# A nanobody around a glutaredoxin's loop tryptophan

A tryptophan sits in a loop of this target, a glutaredoxin family protein from a Lentisphaerota bacterium, just ahead of a cysteine and a proline. The starting nanobody surrounds it with framework and CDR side chains.

Target: MTWQDLSRHRLVVYSTTWCPDCHRLKRVFQGRGVAFTEIDIDADAAAAERLQKATGRTAIPFVQIDDAGMIRGWHEGEPGRFSETRFLEEAEALLKGVGKA

Starting nanobody: QVQLVESGGGLVQPGGSLRLSCAASGFTSGFNYMNWYRQVPGQGLEWVTSIDTDNYAYYADSVKGRFTVSRDNPKSTVSLQMNSLKPEDTGVYYCMAADYDQYNRKHWGQGTQVTVSS

Modelled complex:
């Protein structure tokens, strides 16, 4: 899966303004020309609850892809390190339905 | 028992400078993200800047190039250097501590008043 392939999907980033990992993720999308919509979970309590229910976490960011579900927009245990390769692999797996099992 | 105490606010003329400080205490584990917000009269609470433990900082467009955030981990303090102040910067400035893994747990200071007026 390429960044061009990903950019053809509808992407929603669950984030907050104060979160540096969220800011880093959005800069990667912008640098790759990937359009996205942002939901600020501090401004939308219902979205925060949906995110927690869907992911089982109180963590951010997360990226929703179409109606297929969400993937982790940042990796636990490696703050400040975003892997483009791992992100694209997880996105492809979600879209193929592998992450739904 | 987590406490954040802001200081350094005051009255300053347009074009002037102020340096705010936020002293943090009572954390049992490291607090990862420190933030400055402001309450501007007639507007809601506005995010100003954030800084993480690696000194990665970013700013609201309205303050870029004028404000600089820094942290001193041994002293458990975060500072906000505010230069080229404008009347629009008038407000109560709050320090906020948060963690990426606990977005629903925030710790706020009491605020410090900044007034920019002729």
């Amino acid at each position: 899966m390429t960044w061009q392939d990903l950019s053809r999907h509808r992407l929603v980033v669950y984030s907050t303004t104060w979160c540096p990992d969220c800011h880093r993720l959005k800069r990667v999308f912008q640098g790759r020309g990937v359009a996205f919509t942002e939901i600020d979970i501090d401004a939308d309590a219902a979205a925060a609850e949906r995110l927690q229910k869907a992911t089982g976490r109180t963590a951010i960011p997360f990226v929703q892809i179409d109606d297929a579900g969400m993937i982790r927009g940042w990796h636990e245990g490696e703050p400040g390190r975003f892997s483009e390769t791992r992100f694209l692999e997880e996105a492809e797996a979600l879209l193929k339905g592998v992450g739904k099992a | 028992q987590v406490q954040l105490v802001e200081s350094g606010g005051g009255l300053v003329q347009p074009g002037g400078s102020l340096r705010l400080s936020c002293a943090a205490s009572g954390f049992t584990s490291g607090f990862n993200y420190m933030n400055w917000y402001r309450q501007v009269p007639g507007q809601g609470l506005e995010w100003v800047t954030s800084i993480d433990t690696d000194n990665y900082a970013y700013y609201a467009d309205s303050v870029k190039g004028r404000f600089t955030v820094s942290r001193d981990n041994p002293k458990s303090t975060v500072s906000l250097q505010m230069n080229s102040l404008k009347p629009e910067d008038t407000g109560v400035y709050y320090c906020m501590a948060a963690d990426y893994d606990q977005y629903n747990r925030k710790h706020w200071g009491q605020g410090t008043q900044v007034t920019v007026s002729s």

All structures and shifts in binding here come from computation, not experiment. Numbering runs sequentially along each chain, without an antibody scheme. Changes are always in the nanobody, and each mutant is built on and compared with the working design, the best so far.

## Around the target's Trp18

The first mutant changes Asp99 to Thr in CDR3, where the aspartate only grazes the target's Trp18. Computed binding drops sharply, and no reliable complex emerges. So faint a contact does not explain the loss.

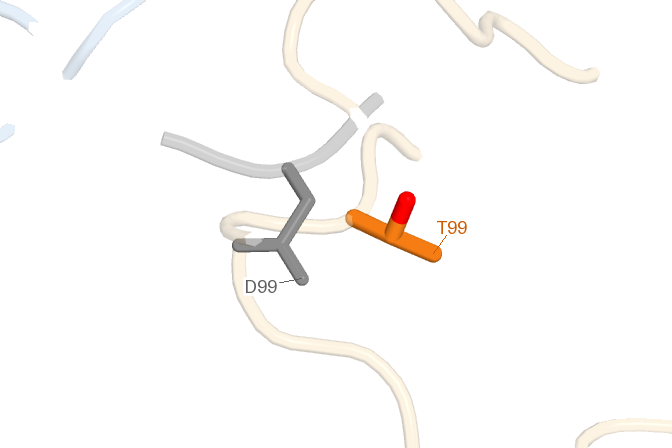
Asp99 to Thr, with the old side chain gray and the new one orange; target residues, blue in close-ups, are too distant to appear here. Each close-up shows one of several predicted models, with close polar atoms joined by dashes; a bond that most other predictions lack is treated as absent in the text.

In CDR2, Ser50 rests against the target's Trp18 and hydrogen-bonds to its backbone. Changing Ser50 to Phe is predicted to stabilize the complex. The ring reaches across target residues Trp18, Cys19, Pro20 and His23, while the nanobody's Asn35 picks up a bond to the Trp18 backbone. Covering more of this largely nonpolar patch probably explains the gain. Phe50 enters the working design.

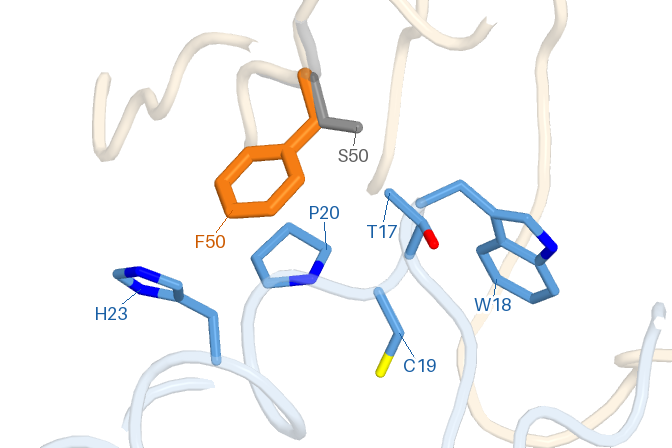
Ser50 to Phe beside target Trp18, Cys19, Pro20 and His23.

## The CDR2 and CDR3 faces

Next come Asp52 to Arg, Tyr100 to Arg, Asp101 to Thr and Tyr103 to Met. Asp52 pairs with the target's Arg24, Tyr100 and Asp101 bond through their backbones to target Ile60 and Thr58, and Tyr103 nestles among target Trp18, Ile41, Leu51 and Ile60. The mutant ranks far lower, with no dependable structure. Arginine facing arginine may contribute, though no change is isolated.

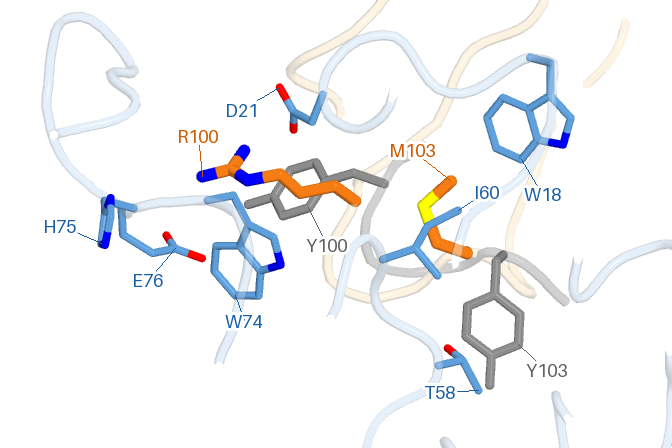
Tyr103 to Met and Tyr100 to Arg near target Trp18, Asp21, Thr58 and Ile60.

Another mutant combines Asn35 to Lys, Phe50 to Ile, Tyr56 to Phe and Asp101 to Gln. Asn35 and Phe50 touch the target's Trp18, Tyr56 hydrogen-bonds to its His23, and Asp101 meets its Thr58. The set is expected to hurt badly, and the nanobody finds no settled position. Losing the Asn35 and Tyr56 hydrogen bonds is one possible cause.

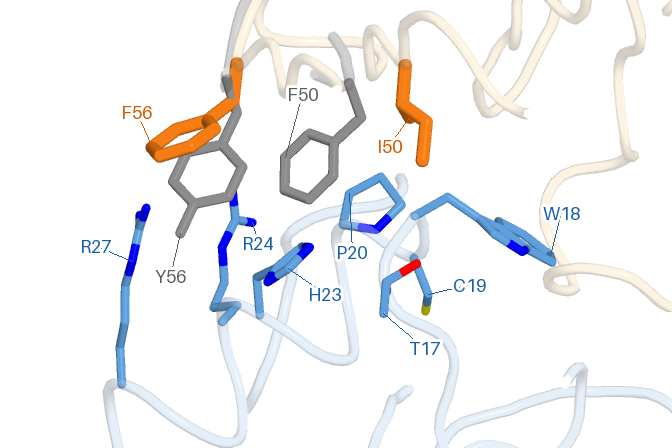
Phe50 to Ile and Tyr56 to Phe near target Trp18, Pro20 and His23.

Ala98 lies against the target's Trp18. With Ala98 to Pro, computed binding goes down. Proline keeps that contact, but the nanobody's Tyr100 and Gln102 lose their backbone bonds to target Ile60 and Thr58. Its rigid ring may pull CDR3 out of alignment.

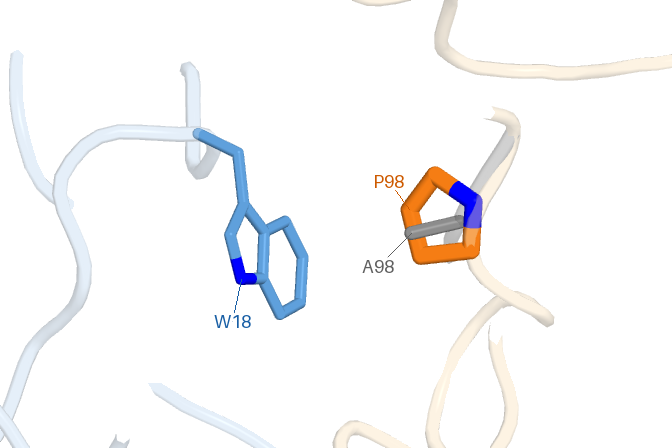
Ala98 to Pro beside target Trp18.

The following mutant carries Asp52 to Tyr, Tyr56 to Phe, Tyr58 to Gln and Tyr103 to Phe. Asp52 pairs with target Arg24, Tyr56 and Tyr58 lean on target His23, and Tyr103 bonds to the backbone of target Ala48. These changes are predicted to destabilize the complex severely, leaving no trustworthy model. Removing a charge and the tyrosine hydroxyls together may cost too much polar anchoring.

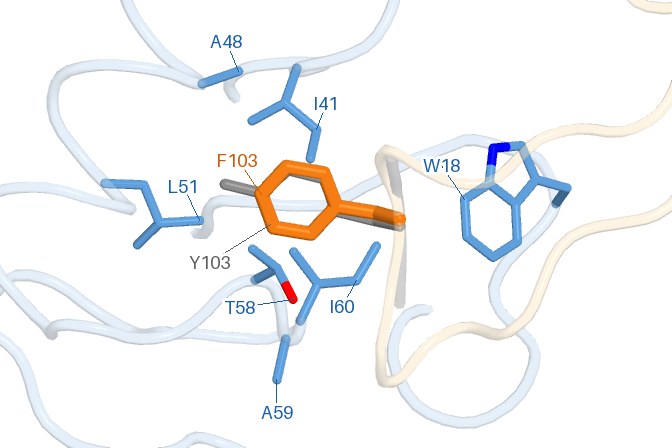
Tyr103 to Phe among target Trp18, Ile41, Ala48, Leu51 and Ile60.

Asn35 to Phe, Phe50 to Trp, Tyr56 to His and Asn104 to Tyr alter residues touching the target's Trp18 (positions 35 and 50), His23 (50 and 56) and Thr58 (104). This mutant ranks much lower, and its placement is uncertain. Bulkier rings at both 35 and 50 could crowd Trp18.

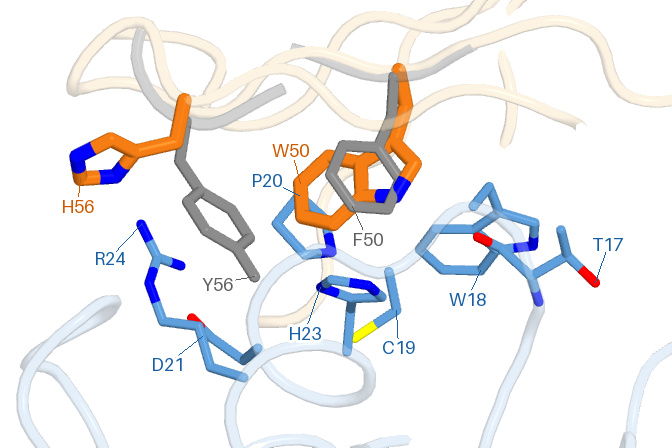
Phe50 to Trp and Tyr56 to His, laid onto the earlier pose near target Trp18, Pro20 and His23.

Now take Asn32 to Lys, Asp52 to Ser, Asp101 to Ser and Tyr103 to His. Asn32 has no lasting contact, while the others engage the target's Arg24, Thr58 and the hollow by Ile41, respectively. Computed binding falls. Ser52 cannot form the salt bridge, although the nanobody's Asp54 steps in. His103 only brushes the target, and CDR3 loses backbone bonds, suggesting a loosened loop.

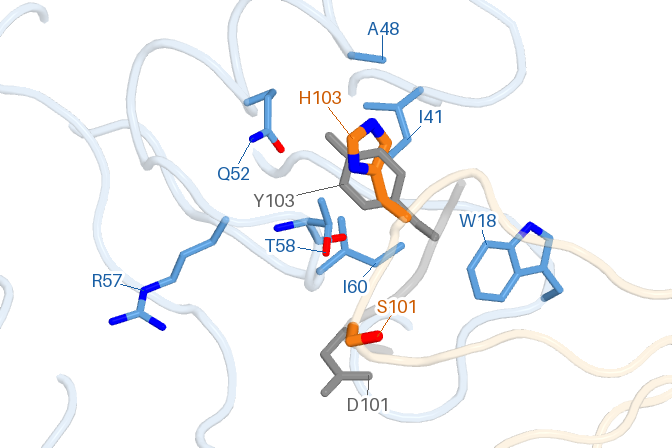
Tyr103 to His and Asp101 to Ser near target Trp18, Ile41, Thr58 and Ile60.

## The Trp18 loop and its neighbouring helix

Asn32 to Ser, Phe50 to Leu, Asp54 to Met and Tyr58 to Glu arrive together. Asn32 and Asp54 contribute little contact, Phe50 spans target Trp18 to His23, and Tyr58 rests on His23. The combination is expected to hurt. Glu58 gains a salt bridge to target Arg27, but Leu50 misses target Cys19, and the nanobody's Tyr33 and Trp47 slip off Trp18. The new charge pair apparently cannot repay the lost packing.

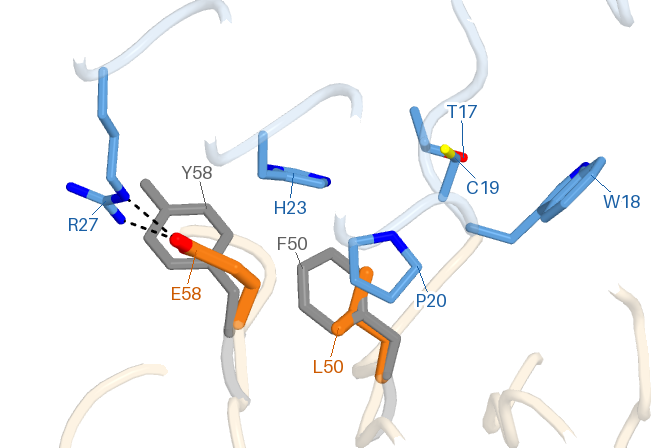
Phe50 to Leu and Tyr58 to Glu near target Trp18, Cys19, His23 and Arg27.

Asn35, in CDR1, touches the target's Trp18 and bonds to its backbone. Changing Asn35 to Ser alone sends computed binding steeply down, with no credible complex. Serine may be too short to make that bond.

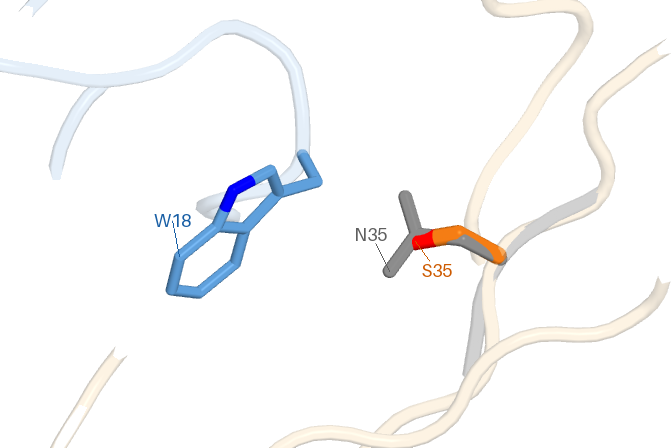
Asn35 to Ser, laid onto the earlier pose beside target Trp18.

The next set is Phe50 to Ser, Ala98 to Gly, Asp101 to Glu and Gln102 to Tyr. The first two residues pack against target Trp18, and the others make backbone bonds to target Thr58. The mutant ranks lower. Glu101 reaches target Arg57 and Arg72, but Gly98 hardly meets Trp18, and the nanobody's Asn35 and Tyr103 lose it. Thinner packing around the tryptophan probably outweighs the salt bridges.

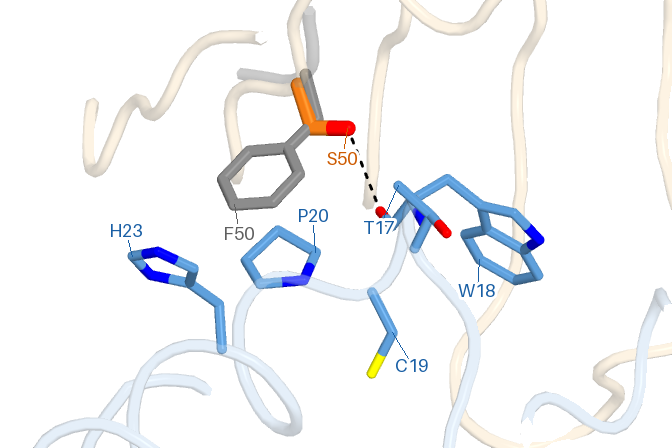
Phe50 to Ser beside target Trp18, Cys19, Pro20 and His23.

## CDR3 and the target's Thr58 loop

Tyr100 shares a backbone bond with the target's Ile60 and also bonds to the backbone of its Gly77. Tyr100 to Ser is expected to help. Serine keeps the Ile60 bond, packs against that residue and hydrogen-bonds to target Asp21, while the nanobody's Asp101 trades its Thr58 bond for a salt bridge to target Arg72. A small hydroxyl side chain seems to fit better here. The working design takes Ser100.

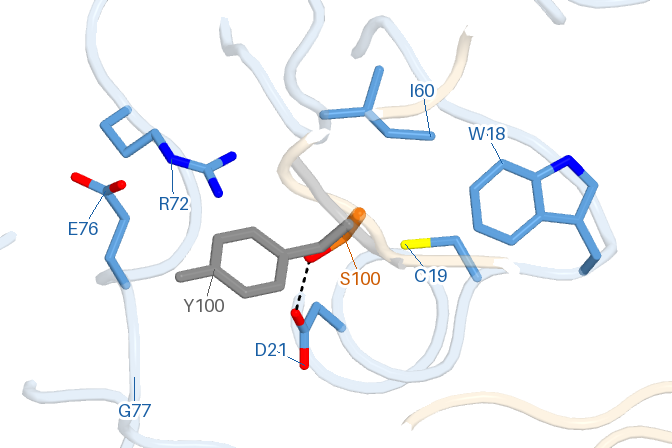
Tyr100 to Ser near target Asp21, Ile60, Arg72 and Gly77.

Gln102 holds the target's Thr58 backbone to backbone. Gln102 to Asp leaves computed binding essentially unchanged. Aspartate makes a different hydrogen bond to Thr58, plausibly an even exchange, and the working design keeps Gln102.

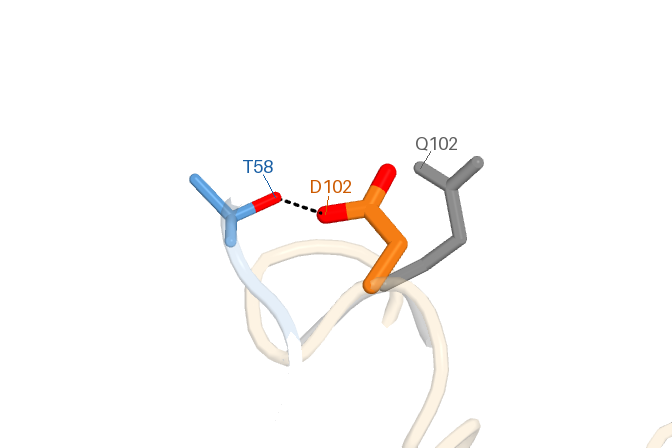
Gln102 to Asp beside target Thr58.

Gln102 to Asp returns alongside Tyr58 to Phe, Asp99 to Thr and Asp101 to Glu. Beforehand, Gln102 bonds to target Thr58, Tyr58 touches His23, Asp99 skims Trp18 and Asp101 pairs with Arg72. Computed binding goes up. Phe58 and Thr99 keep the old contacts, Asp102 bonds to Thr58, and the longer Glu101 bridges target Arg57 and Arg72. That reach may help, but it is not tested alone. Thr99 is tolerated here, so its earlier effect seems to depend on context. All four changes are carried forward.

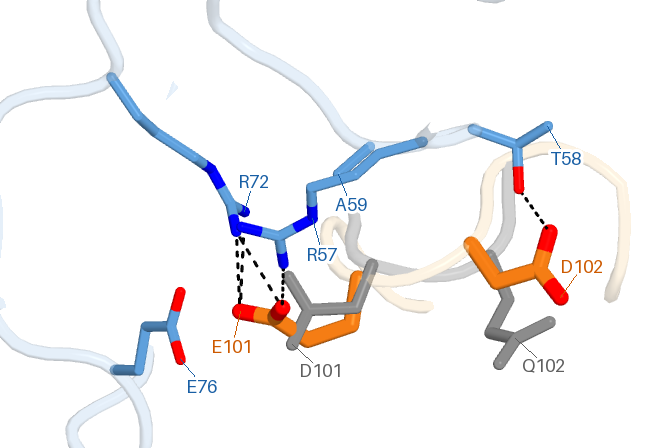
Asp101 to Glu and Gln102 to Asp near target Arg57, Thr58 and Arg72.

## Polar contacts across the site

Asn35 to Arg, Tyr56 to Leu, Met96 to Gln and Asp102 to Ser replace residues that contact the target's Trp18 (positions 35 and 96), His23 (56) and Thr58 (102). The mutant ranks far lower and yields no convincing arrangement. Disturbing Asn35 again is a likely contributor, though the other changes may share the blame.

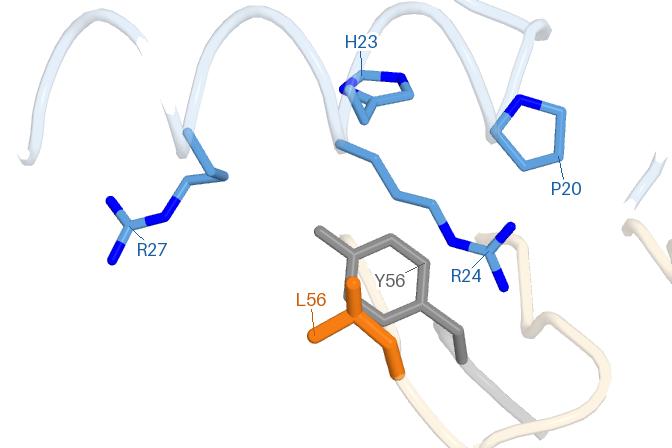
Tyr56 to Leu near target Pro20, His23, Arg24 and Arg27.

Another mutant joins Ala98 to Ser, Asp102 to Thr, Tyr103 to Phe and Asn104 to Gly. Ala98 touches target Trp18, Asp102 bonds to target Thr58, Asn104 grazes it, and Tyr103 bonds to the backbone of target Ala48. The set is predicted to destabilize the complex greatly. Phe103 keeps the packing but lacks the hydroxyl for Ala48, Thr102 loses its bond, and the nanobody's Ser100 releases target Asp21. Packing alone seems unable to replace these hydrogen bonds.

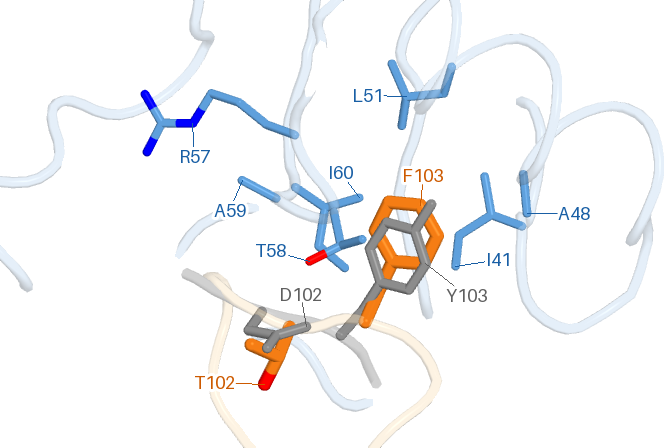
Tyr103 to Phe and Asp102 to Thr near target Ile41, Ala48, Thr58 and Ile60.

## What the target wants

The best design carries Phe50, Phe58, Thr99, Ser100, Glu101 and Asp102. It ranks far above the start, with a confidently predicted interface.

Final nanobody: QVQLVESGGGLVQPGGSLRLSCAASGFTSGFNYMNWYRQVPGQGLEWVTFIDTDNYAFYADSVKGRFTVSRDNPKSTVSLQMNSLKPEDTGVYYCMAATSEDYNRKHWGQGTQVTVSS

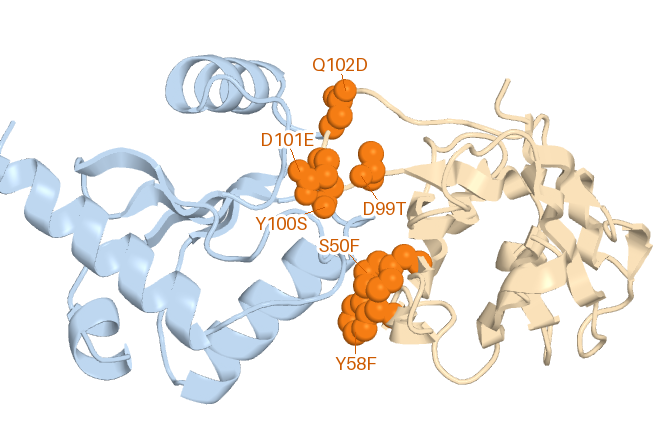
The final complex, target pale blue and nanobody pale orange, with changed side chains as orange spheres.

The predictions favor enclosing the target's Trp18 with the nanobody's Trp47, Phe50, Met96, Ala98, Tyr103 and Lys106, while Asn35 bonds to its backbone. Single changes support phenylalanine at 50, asparagine at 35, alanine over proline at 98, and a small serine at 100 facing target Asp21.

Combined changes give weaker evidence for the rest: tyrosine at 103 to fill the hollow and bond to target Ala48, tyrosine at 56 for target His23, and acids at 52 and 101 facing the target's arginines. Avoid thinning or crowding the packing around Trp18, stiffening CDR3 with proline at 98, or stripping away several hydrogen bonds at once. In these models, a new salt bridge does not make up for a looser hold on the tryptophan.